Student: The target is a TIGR03618 family F420-dependent PPOX class oxidoreductase from Chloroflexota.

Target sequence: MTTLDDLDGLLGQNNVVVFTTFRRDGMPQQSLVTVGKMDGGLAFTTRSRNAKAYNLARDPRCAIMLVKPDNRGFAVLDGKAEVQGPHNSDAESLRLRLREVYRIAAGKEHPDWDEYDRVMLEQGRVAVLLRPDRIFARNA

Starting nanobody, numbered sequentially along the chain: QVQLVESGGGLVQVGGSLRLSCVVSGSSVSSILLGWYRQAPGKRREMVADIFWSGYTEYAGSVKGRFTISRDNAKKTSYLQMNNVKPEDTGVYYCRLVSFKSYWGQGTQVTVSS

Backbone model:
């Protein structure tokens, strides 16, 4: 059985991954997101106006697919997203969450946290965390 | 339901050391940050130290080099090691947990005497 920790090598090679949500008609909506490992799952930020954010507000089911750089292996994580935004979080807590997601996904401090905070507010960013219910992997 | 319980406060002489602990209990609330704040009489509550999930730490300028924050995720506990304490370190120390909102402990008194 594959665990999240088993994927550390793959994530270290490439943490830009395919994220899947479901539209109202049931068809998948897919996009690229940059993730970091956080609190037993994978986290990223997205604009609240993006299709994936609307889809998750209606239907929290989602998936992440990680692909090896050589395209010879992959992992798929699925479960329900936890979304943190202005609708369910105070502003200071959301600010700290968005900074921590950046820190983990980028592997470094942001050079100007005040600018980062301003941009996140302008973009209406929310934080998304997927703690997987299942992980399927092949040649990962 | 999340509860934060501080311990380790008390009387300490100038230049001495004291270790505070904060145990987090209750539900599986995702913890981004565990921190310590303090409030002296007549002053606003101020940040003392923060430790993030990533292990990144921040300190107030007045305590940097003297205090150390750490966390034990298995025990859901944060620690504040206070060394070389000064009279201005006197106050009530509060543990803080940040998730979708902040959770606070009841506070523990630290009194620095000459």
């Amino acid at each position: 059985m594959t665990t999240l920790d088993d994927l550390d090598g793959l994530l270290g090679q490439n943490n830009v991954v395919v994220f899947t949500t479901f539209r109202r008609d049931g068809m998948p909506q897919q996009s690229l997101v940059t993730v970091g490992k956080m609190d037993g799952g994978l986290a990223f930020t997205t604009r609240s106006r993006n299709a994936k954010a609307y889809n998750l507000a209606r239907d929290p089911r989602c998936a992440i697919m990680l692909v090896k750089p050589d395209n010879r292996g992959f992992a798929v994580l699925d479960g329900k997203a936890e979304v943190q935004g202005p609708h369910n979080s105070d502003a200071e807590s959301l600010r700290l969450r968005l900074r921590e997601v950046y820190r983990i996904a980028a592997g470094k401090e942001h050079p100007d946290w005040d600018e980062y905070d301003r941009v996140m507010l302008e973009q209406g960013r929310v934080a998304v965390l997927l703690r997987p219910d299942r992980i399927f992997a092949r040649n990962a | 339901q999340v509860q934060l319980v501080e311990s380790g406060g008390g009387l300490v002489q100038v230049g001495g050391s004291l270790r505070l602990s904060c145990v987090v209990s209750g539900s599986s609330v995702s913890s981004i940050l565990l921190g310590w704040y303090r409030q002296a009489p007549g002053k606003r509550r101020e940040m003392v130290a923060d430790i993030f999930w990533s292990g990144y730490t921040e300190y107030a300028g007045s305590v940097k080099g003297r205090f150390t924050i750490s966390r034990d995720n298995a025990k859901k506990t944060s620690y504040l090691q206070m060394n070389n304490v000064k009279p201005e370190d006197t106050g009530v120390y509060y543990c803080r947990l940040v998730s979708f909102k902040s959770y606070w402990g009841q506070g523990t008194q630290v009194t620095v005497s000459s």

Tutor: All structures and binding changes here are computed predictions, not laboratory measurements.

Student: How does the binder mutation Ser31 to Ile affect the thermodynamic favourability of binding?

Tutor: It is predicted to go up, and this candidate becomes the reference, the design that further mutations build on and are compared with. Ser31, in the CDR1 loop, only grazes target Asp39, whereas Ile31 makes a backbone hydrogen bond to it. Isoleucine's side chain cannot hydrogen bond, so it may help by settling the loop's shape.

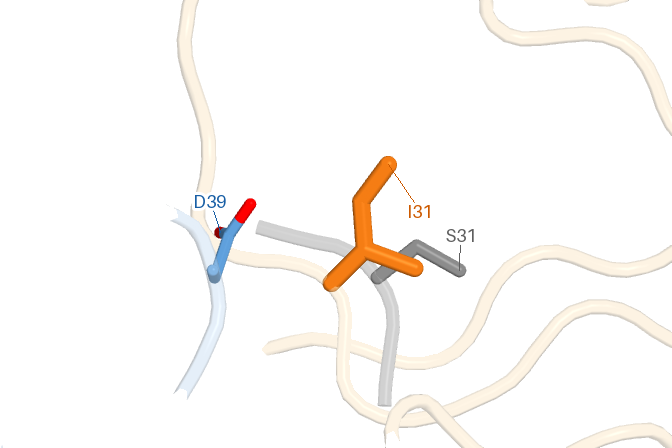
Binder Ser31 to Ile, with the old side chain gray, the new one orange and target Asp39 blue. In every panel, a dashed line is a polar contact in that particular model; the text goes by what most predictions agree on, which may be fewer bonds.

Student: Should I prioritize Phe52 to Arg when choosing which binders to make?

Tutor: There is no particular reason to; predicted binding is about the same, and the reference stays. In CDR2, Phe52 rests against target Leu96 and Glu100. Arginine keeps only the Glu100 contact and sits near the positive target Arg103, while binder Trp53 loses a backbone hydrogen bond to Glu100. Attraction to the glutamate may offset these costs.

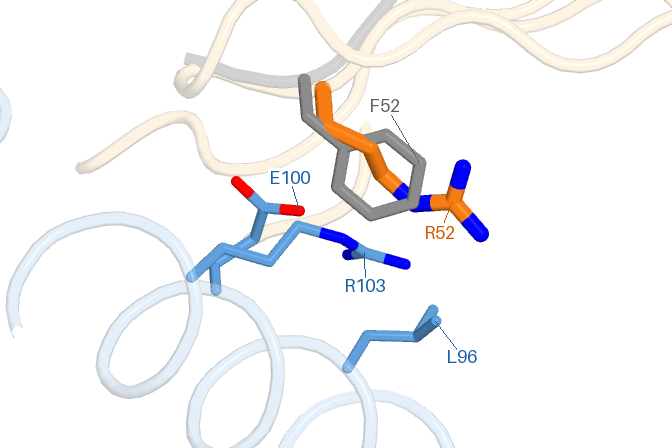
Binder Phe52 to Arg, with target Leu96, Glu100 and Arg103.

Student: Is binding diminished in the Ile32 to Lys candidate?

Tutor: Yes, predicted binding is greatly diminished, so Ile32 stays. This CDR1 residue lies against Leu96 and Arg97 on a target helix. With lysine, the binder cannot be placed reliably. A long, positive side chain plausibly suits neither the hydrophobic leucine nor the positive arginine.

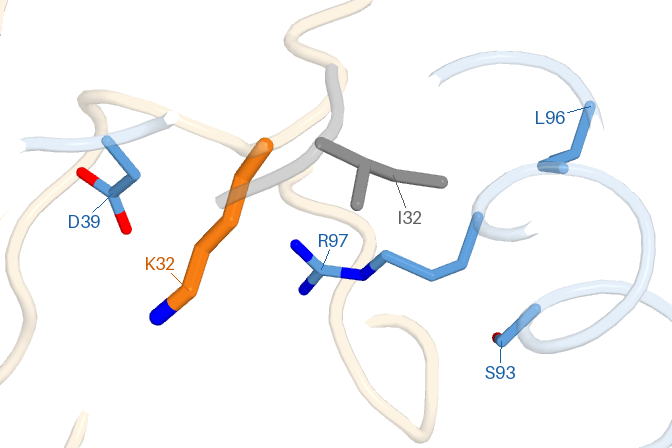
Binder Ile32 to Lys, overlaid on the reference pose, with target Asp39, Ser93, Leu96 and Arg97.

Student: Can you tell me whether Leu33 to Phe improves or worsens binding?

Tutor: It worsens modelled binding sharply and is dropped. Leu33, in CDR1, only brushes target Leu96, while phenylalanine presses against it. That closer contact does not explain the loss, though the ring may be too bulky for its surroundings.

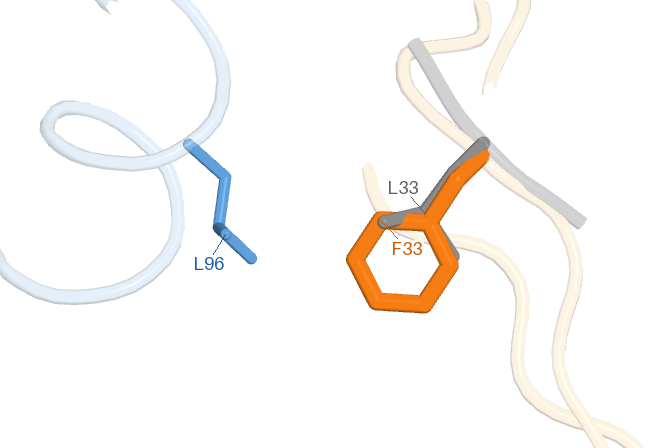
Binder Leu33 to Phe, beside target Leu96.

Student: What happens to the favourability of binding with Ser30 to Asp and Phe100 to Leu together?

Tutor: It falls steeply in the prediction, so neither is kept. In CDR1, Ser30 hydrogen bonds to target Glu82 and Arg97. In CDR3, Phe100 lies across target Glu82, Val83, Gln84, Asn88 and Ser89, with backbone hydrogen bonds to Ser89 and Asp90. The candidate has no dependable bound arrangement. Aspartate might repel Glu82, and leucine might cover the patch less well than a ring, but their effects cannot be separated.

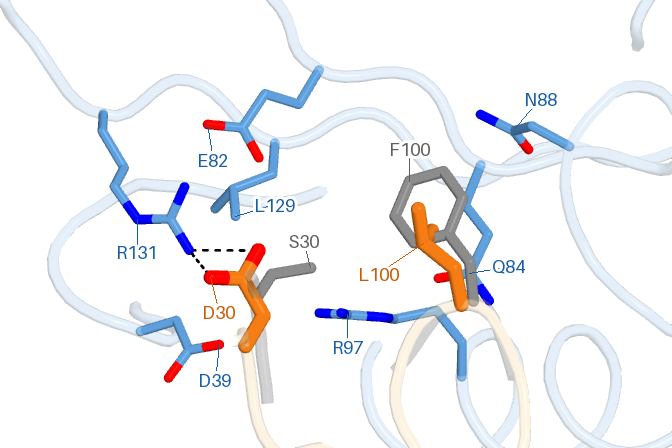
Binder Ser30 to Asp and Phe100 to Leu, with target residues including Glu82, Gln84, Asn88 and Arg97.

Student: Should I prioritize a candidate with Val29 to Pro and Tyr56 to Leu?

Tutor: Yes; binding is expected to rise, and both mutations join Ile31 in the reference. In CDR1, Val29 skims target Asp39 and Arg131, and proline adds only a faint touch on target Glu82. In CDR2, Tyr56 contacts target Arg103 and Glu109, while leucine keeps just Arg103. These contacts do not readily explain the gain. Proline might stiffen its loop, but neither mutation can take the credit alone.

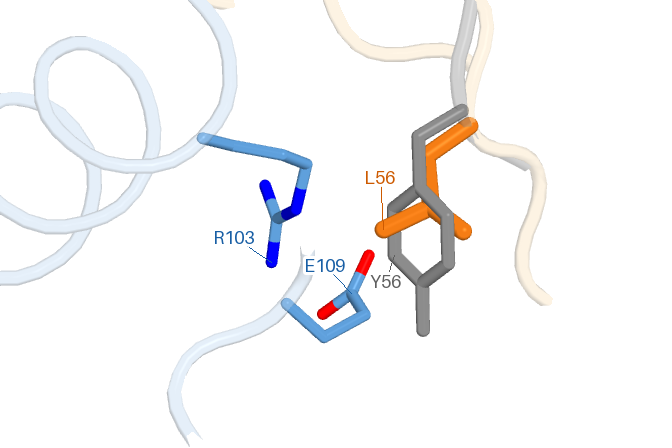
Binder Tyr56 to Leu, with target Arg103 and Glu109.

Student: Does Ser54 to Asn diminish binding?

Tutor: Yes, severely, according to the prediction, so serine stays. Ser54, in CDR2, hydrogen bonds to target Glu100 through both side chain and backbone, and nestles against target Ile104. With asparagine, the binder's placement is uncertain. The small hydroxyl probably fits a spacing that a larger amide cannot match.

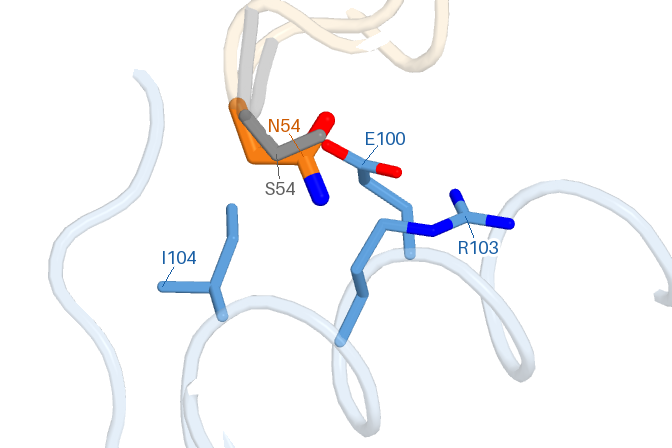
Binder Ser54 to Asn, overlaid on the reference pose, with target Glu100, Arg103 and Ile104.

Student: Does Ile32 to Phe improve or worsen binding?

Tutor: It makes computed binding much worse, and the reference is unchanged. The ring keeps isoleucine's contacts with target Leu96, Arg97 and Glu100 and also reaches target Met38. Meanwhile, binder Ser30 gains a hydrogen bond to target Arg131 but loses its backbone bond to Arg97. The added bulk may push CDR1 out of position.

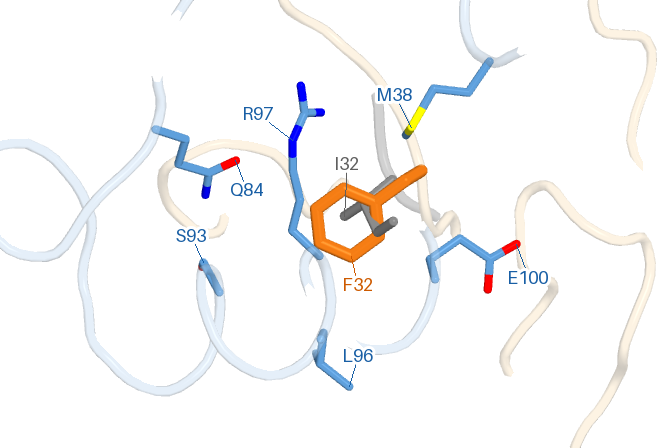
Binder Ile32 to Phe, with target residues including Met38, Leu96, Arg97 and Glu100.

Student: How is the favourability of binding affected by Ile31 to Val?

Tutor: It is predicted to be essentially unaffected, so Ile31 remains. Both residues make the backbone hydrogen bond to target Asp39, which suggests that isoleucine's extra carbon matters little.

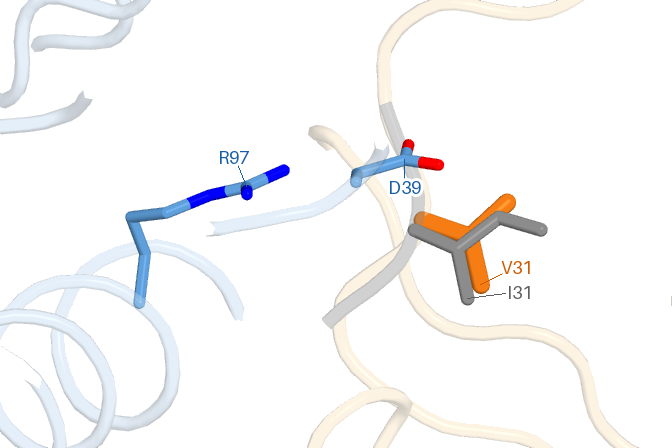
Binder Ile31 to Val, with target Asp39 and Arg97.

Student: Does Pro29 to Val combined with Ser102 to Thr deserve priority?

Tutor: No, deprioritize it; predicted binding falls, and neither is carried forward. Valine loses proline's faint contacts with target Asp39, Glu82 and Arg131. In CDR3, Thr102 just grazes target Asp90 and Ser93, as serine does. Elsewhere, binder Val98 gains contact with target Leu96, but binder Ser30 loses its backbone bond to target Arg97, and binder Phe100 its packing against target Ser89. This fits a useful role for Pro29, although the threonine could also be responsible.

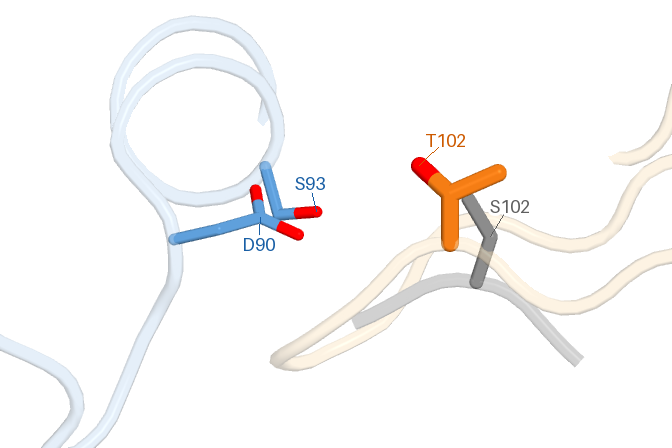
Binder Ser102 to Thr, with target Asp90 and Ser93.

Student: Is binding diminished with Ile32 to Thr?

Tutor: No, modelled binding is enhanced, and this candidate becomes the reference. Threonine preserves the packing against target Leu96, Arg97 and Glu100 and adds a hydrogen bond to Arg97. Like isoleucine, it branches at the beta carbon, right next to the backbone, so it probably keeps the fit while offering the arginine a polar partner.

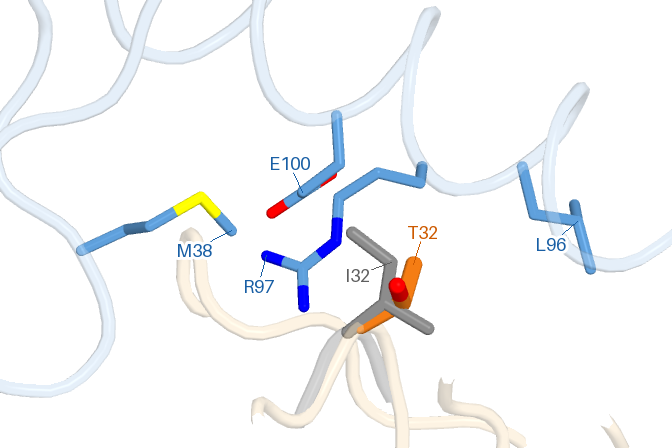
Binder Ile32 to Thr, with target Met38, Leu96, Arg97 and Glu100.

Student: Can you tell me whether Thr32 to Arg improves or worsens binding?

Tutor: It worsens predicted binding greatly, so Thr32 stays. Where threonine fits against the helix and bonds to target Arg97, arginine yields no trustworthy model of the complex. As with lysine, excess length and a positive charge beside Arg97 are likely causes.

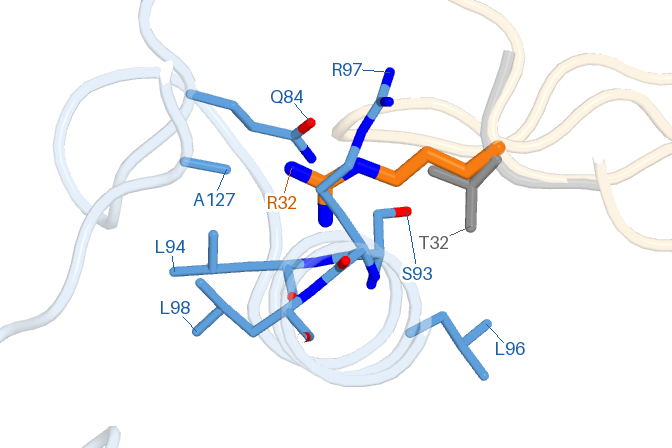
Binder Thr32 to Arg, overlaid on the reference pose, with target residues including Ser93, Leu96 and Arg97.

Student: What does binder Arg96 to Tyr do to the favourability of binding?

Tutor: The computed favourability drops a long way, and arginine is retained. This CDR3 residue forms a salt bridge with target Glu92. Neutral tyrosine cannot replace that charge pair, and the candidate's position on the target is unresolved, suggesting that the bridge helps anchor the binder.

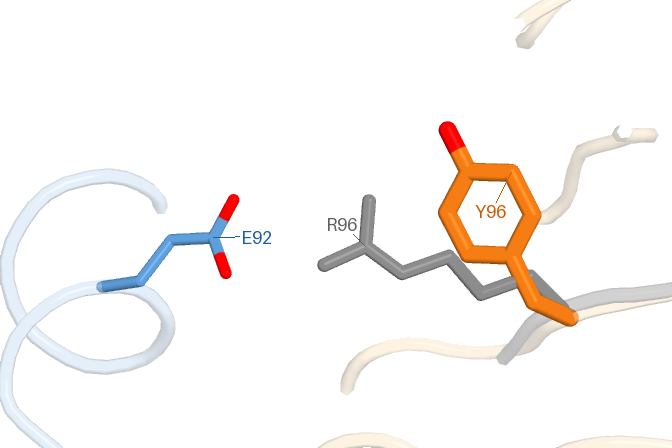
Binder Arg96 to Tyr, overlaid on the reference pose, with target Glu92.

Student: Should I prioritize Thr32 to Met?

Tutor: No; expected binding falls sharply, and the reference stands. Methionine still touches target Leu96, Arg97 and Glu100, but the hydrogen bond to Arg97 disappears, as does binder Trp53's backbone bond to Glu100. Methionine and phenylalanine are uncharged, so charge alone cannot explain the losses at this position. A need for a compact, beta-branched shape would fit every variant.

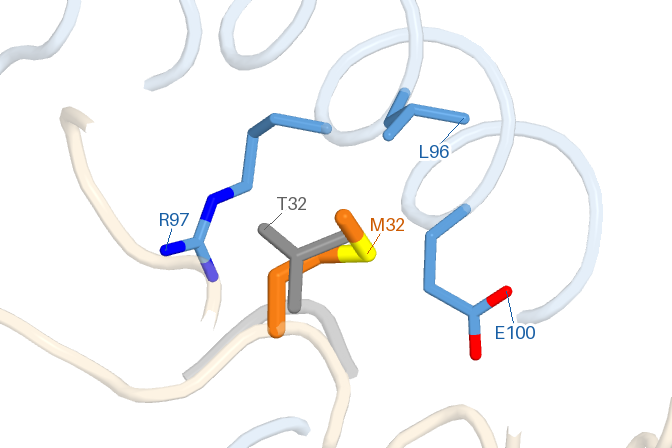
Binder Thr32 to Met, with target Leu96, Arg97 and Glu100.

Student: Is binding diminished when Phe52 to Leu comes with Ser54 to Asp?

Tutor: Yes, the predicted loss is large, and both are dropped. In the reference, Phe52 lies against target Leu96 and Glu100, while Ser54 bonds to Glu100 and touches target Ile104. The candidate's placement is too uncertain to show new contacts. Aspartate, like asparagine, is larger than serine, and it may also repel Glu100, but the leucine could contribute too.

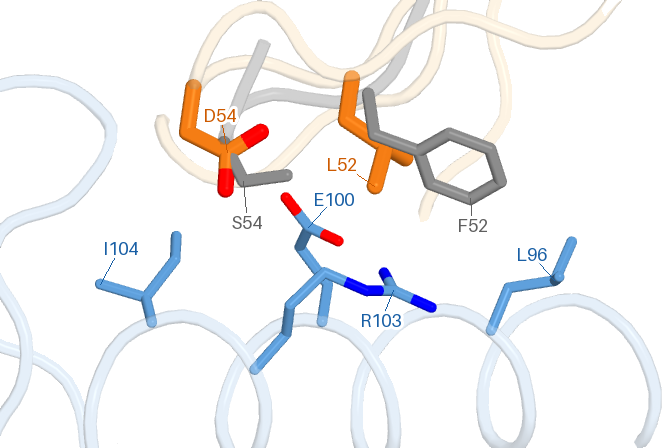
Binder Phe52 to Leu and Ser54 to Asp, overlaid on the reference pose, with target Leu96, Glu100, Arg103 and Ile104.

Student: Which design is best overall?

Tutor: The one carrying Val29 to Pro, Ser31 to Ile, Ile32 to Thr and Tyr56 to Leu. It is predicted to bind far better than the start, and its interface is modelled with confidence.

Its sequence is: QVQLVESGGGLVQVGGSLRLSCVVSGSSPSITLLGWYRQAPGKRREMVADIFWSGLTEYAGSVKGRFTISRDNAKKTSYLQMNNVKPEDTGVYYCRLVSFKSYWGQGTQVTVSS

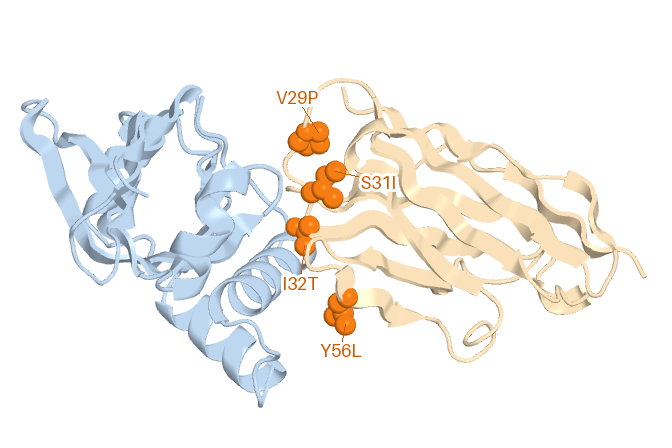
The final complex, with the target pale blue, the binder pale orange and side chains that differ from the start as orange spheres.

Student: What does this target want from a binder?

Tutor: The predictions favor a close fit along the target helix bearing Glu92, Leu96, Arg97, Glu100 and Ile104. On the binder, that means a compact, beta-branched residue at 32, preferably threonine, a small serine at 54 to bond with Glu100, and a positive arginine at 96 to pair with Glu92. Binder Leu33, Phe52 and Trp53 supply the surrounding packing, though position 52 also tolerates arginine.

Beside the helix, they favor isoleucine or valine at binder position 31, next to target Asp39. Binder Ser30 links target Glu82 and Arg97, while binder Phe100 covers the neighbouring strand and loop. Both look worth keeping, as do binder Pro29 and Leu56, although the evidence for each comes from paired mutations.

The predictions argue against long, aromatic or positive side chains at binder position 32, phenylalanine at 33, enlarging Ser54, and giving up Arg96's salt bridge. Touching more of this target appears less useful than matching its shape and preserving its hydrogen bonds.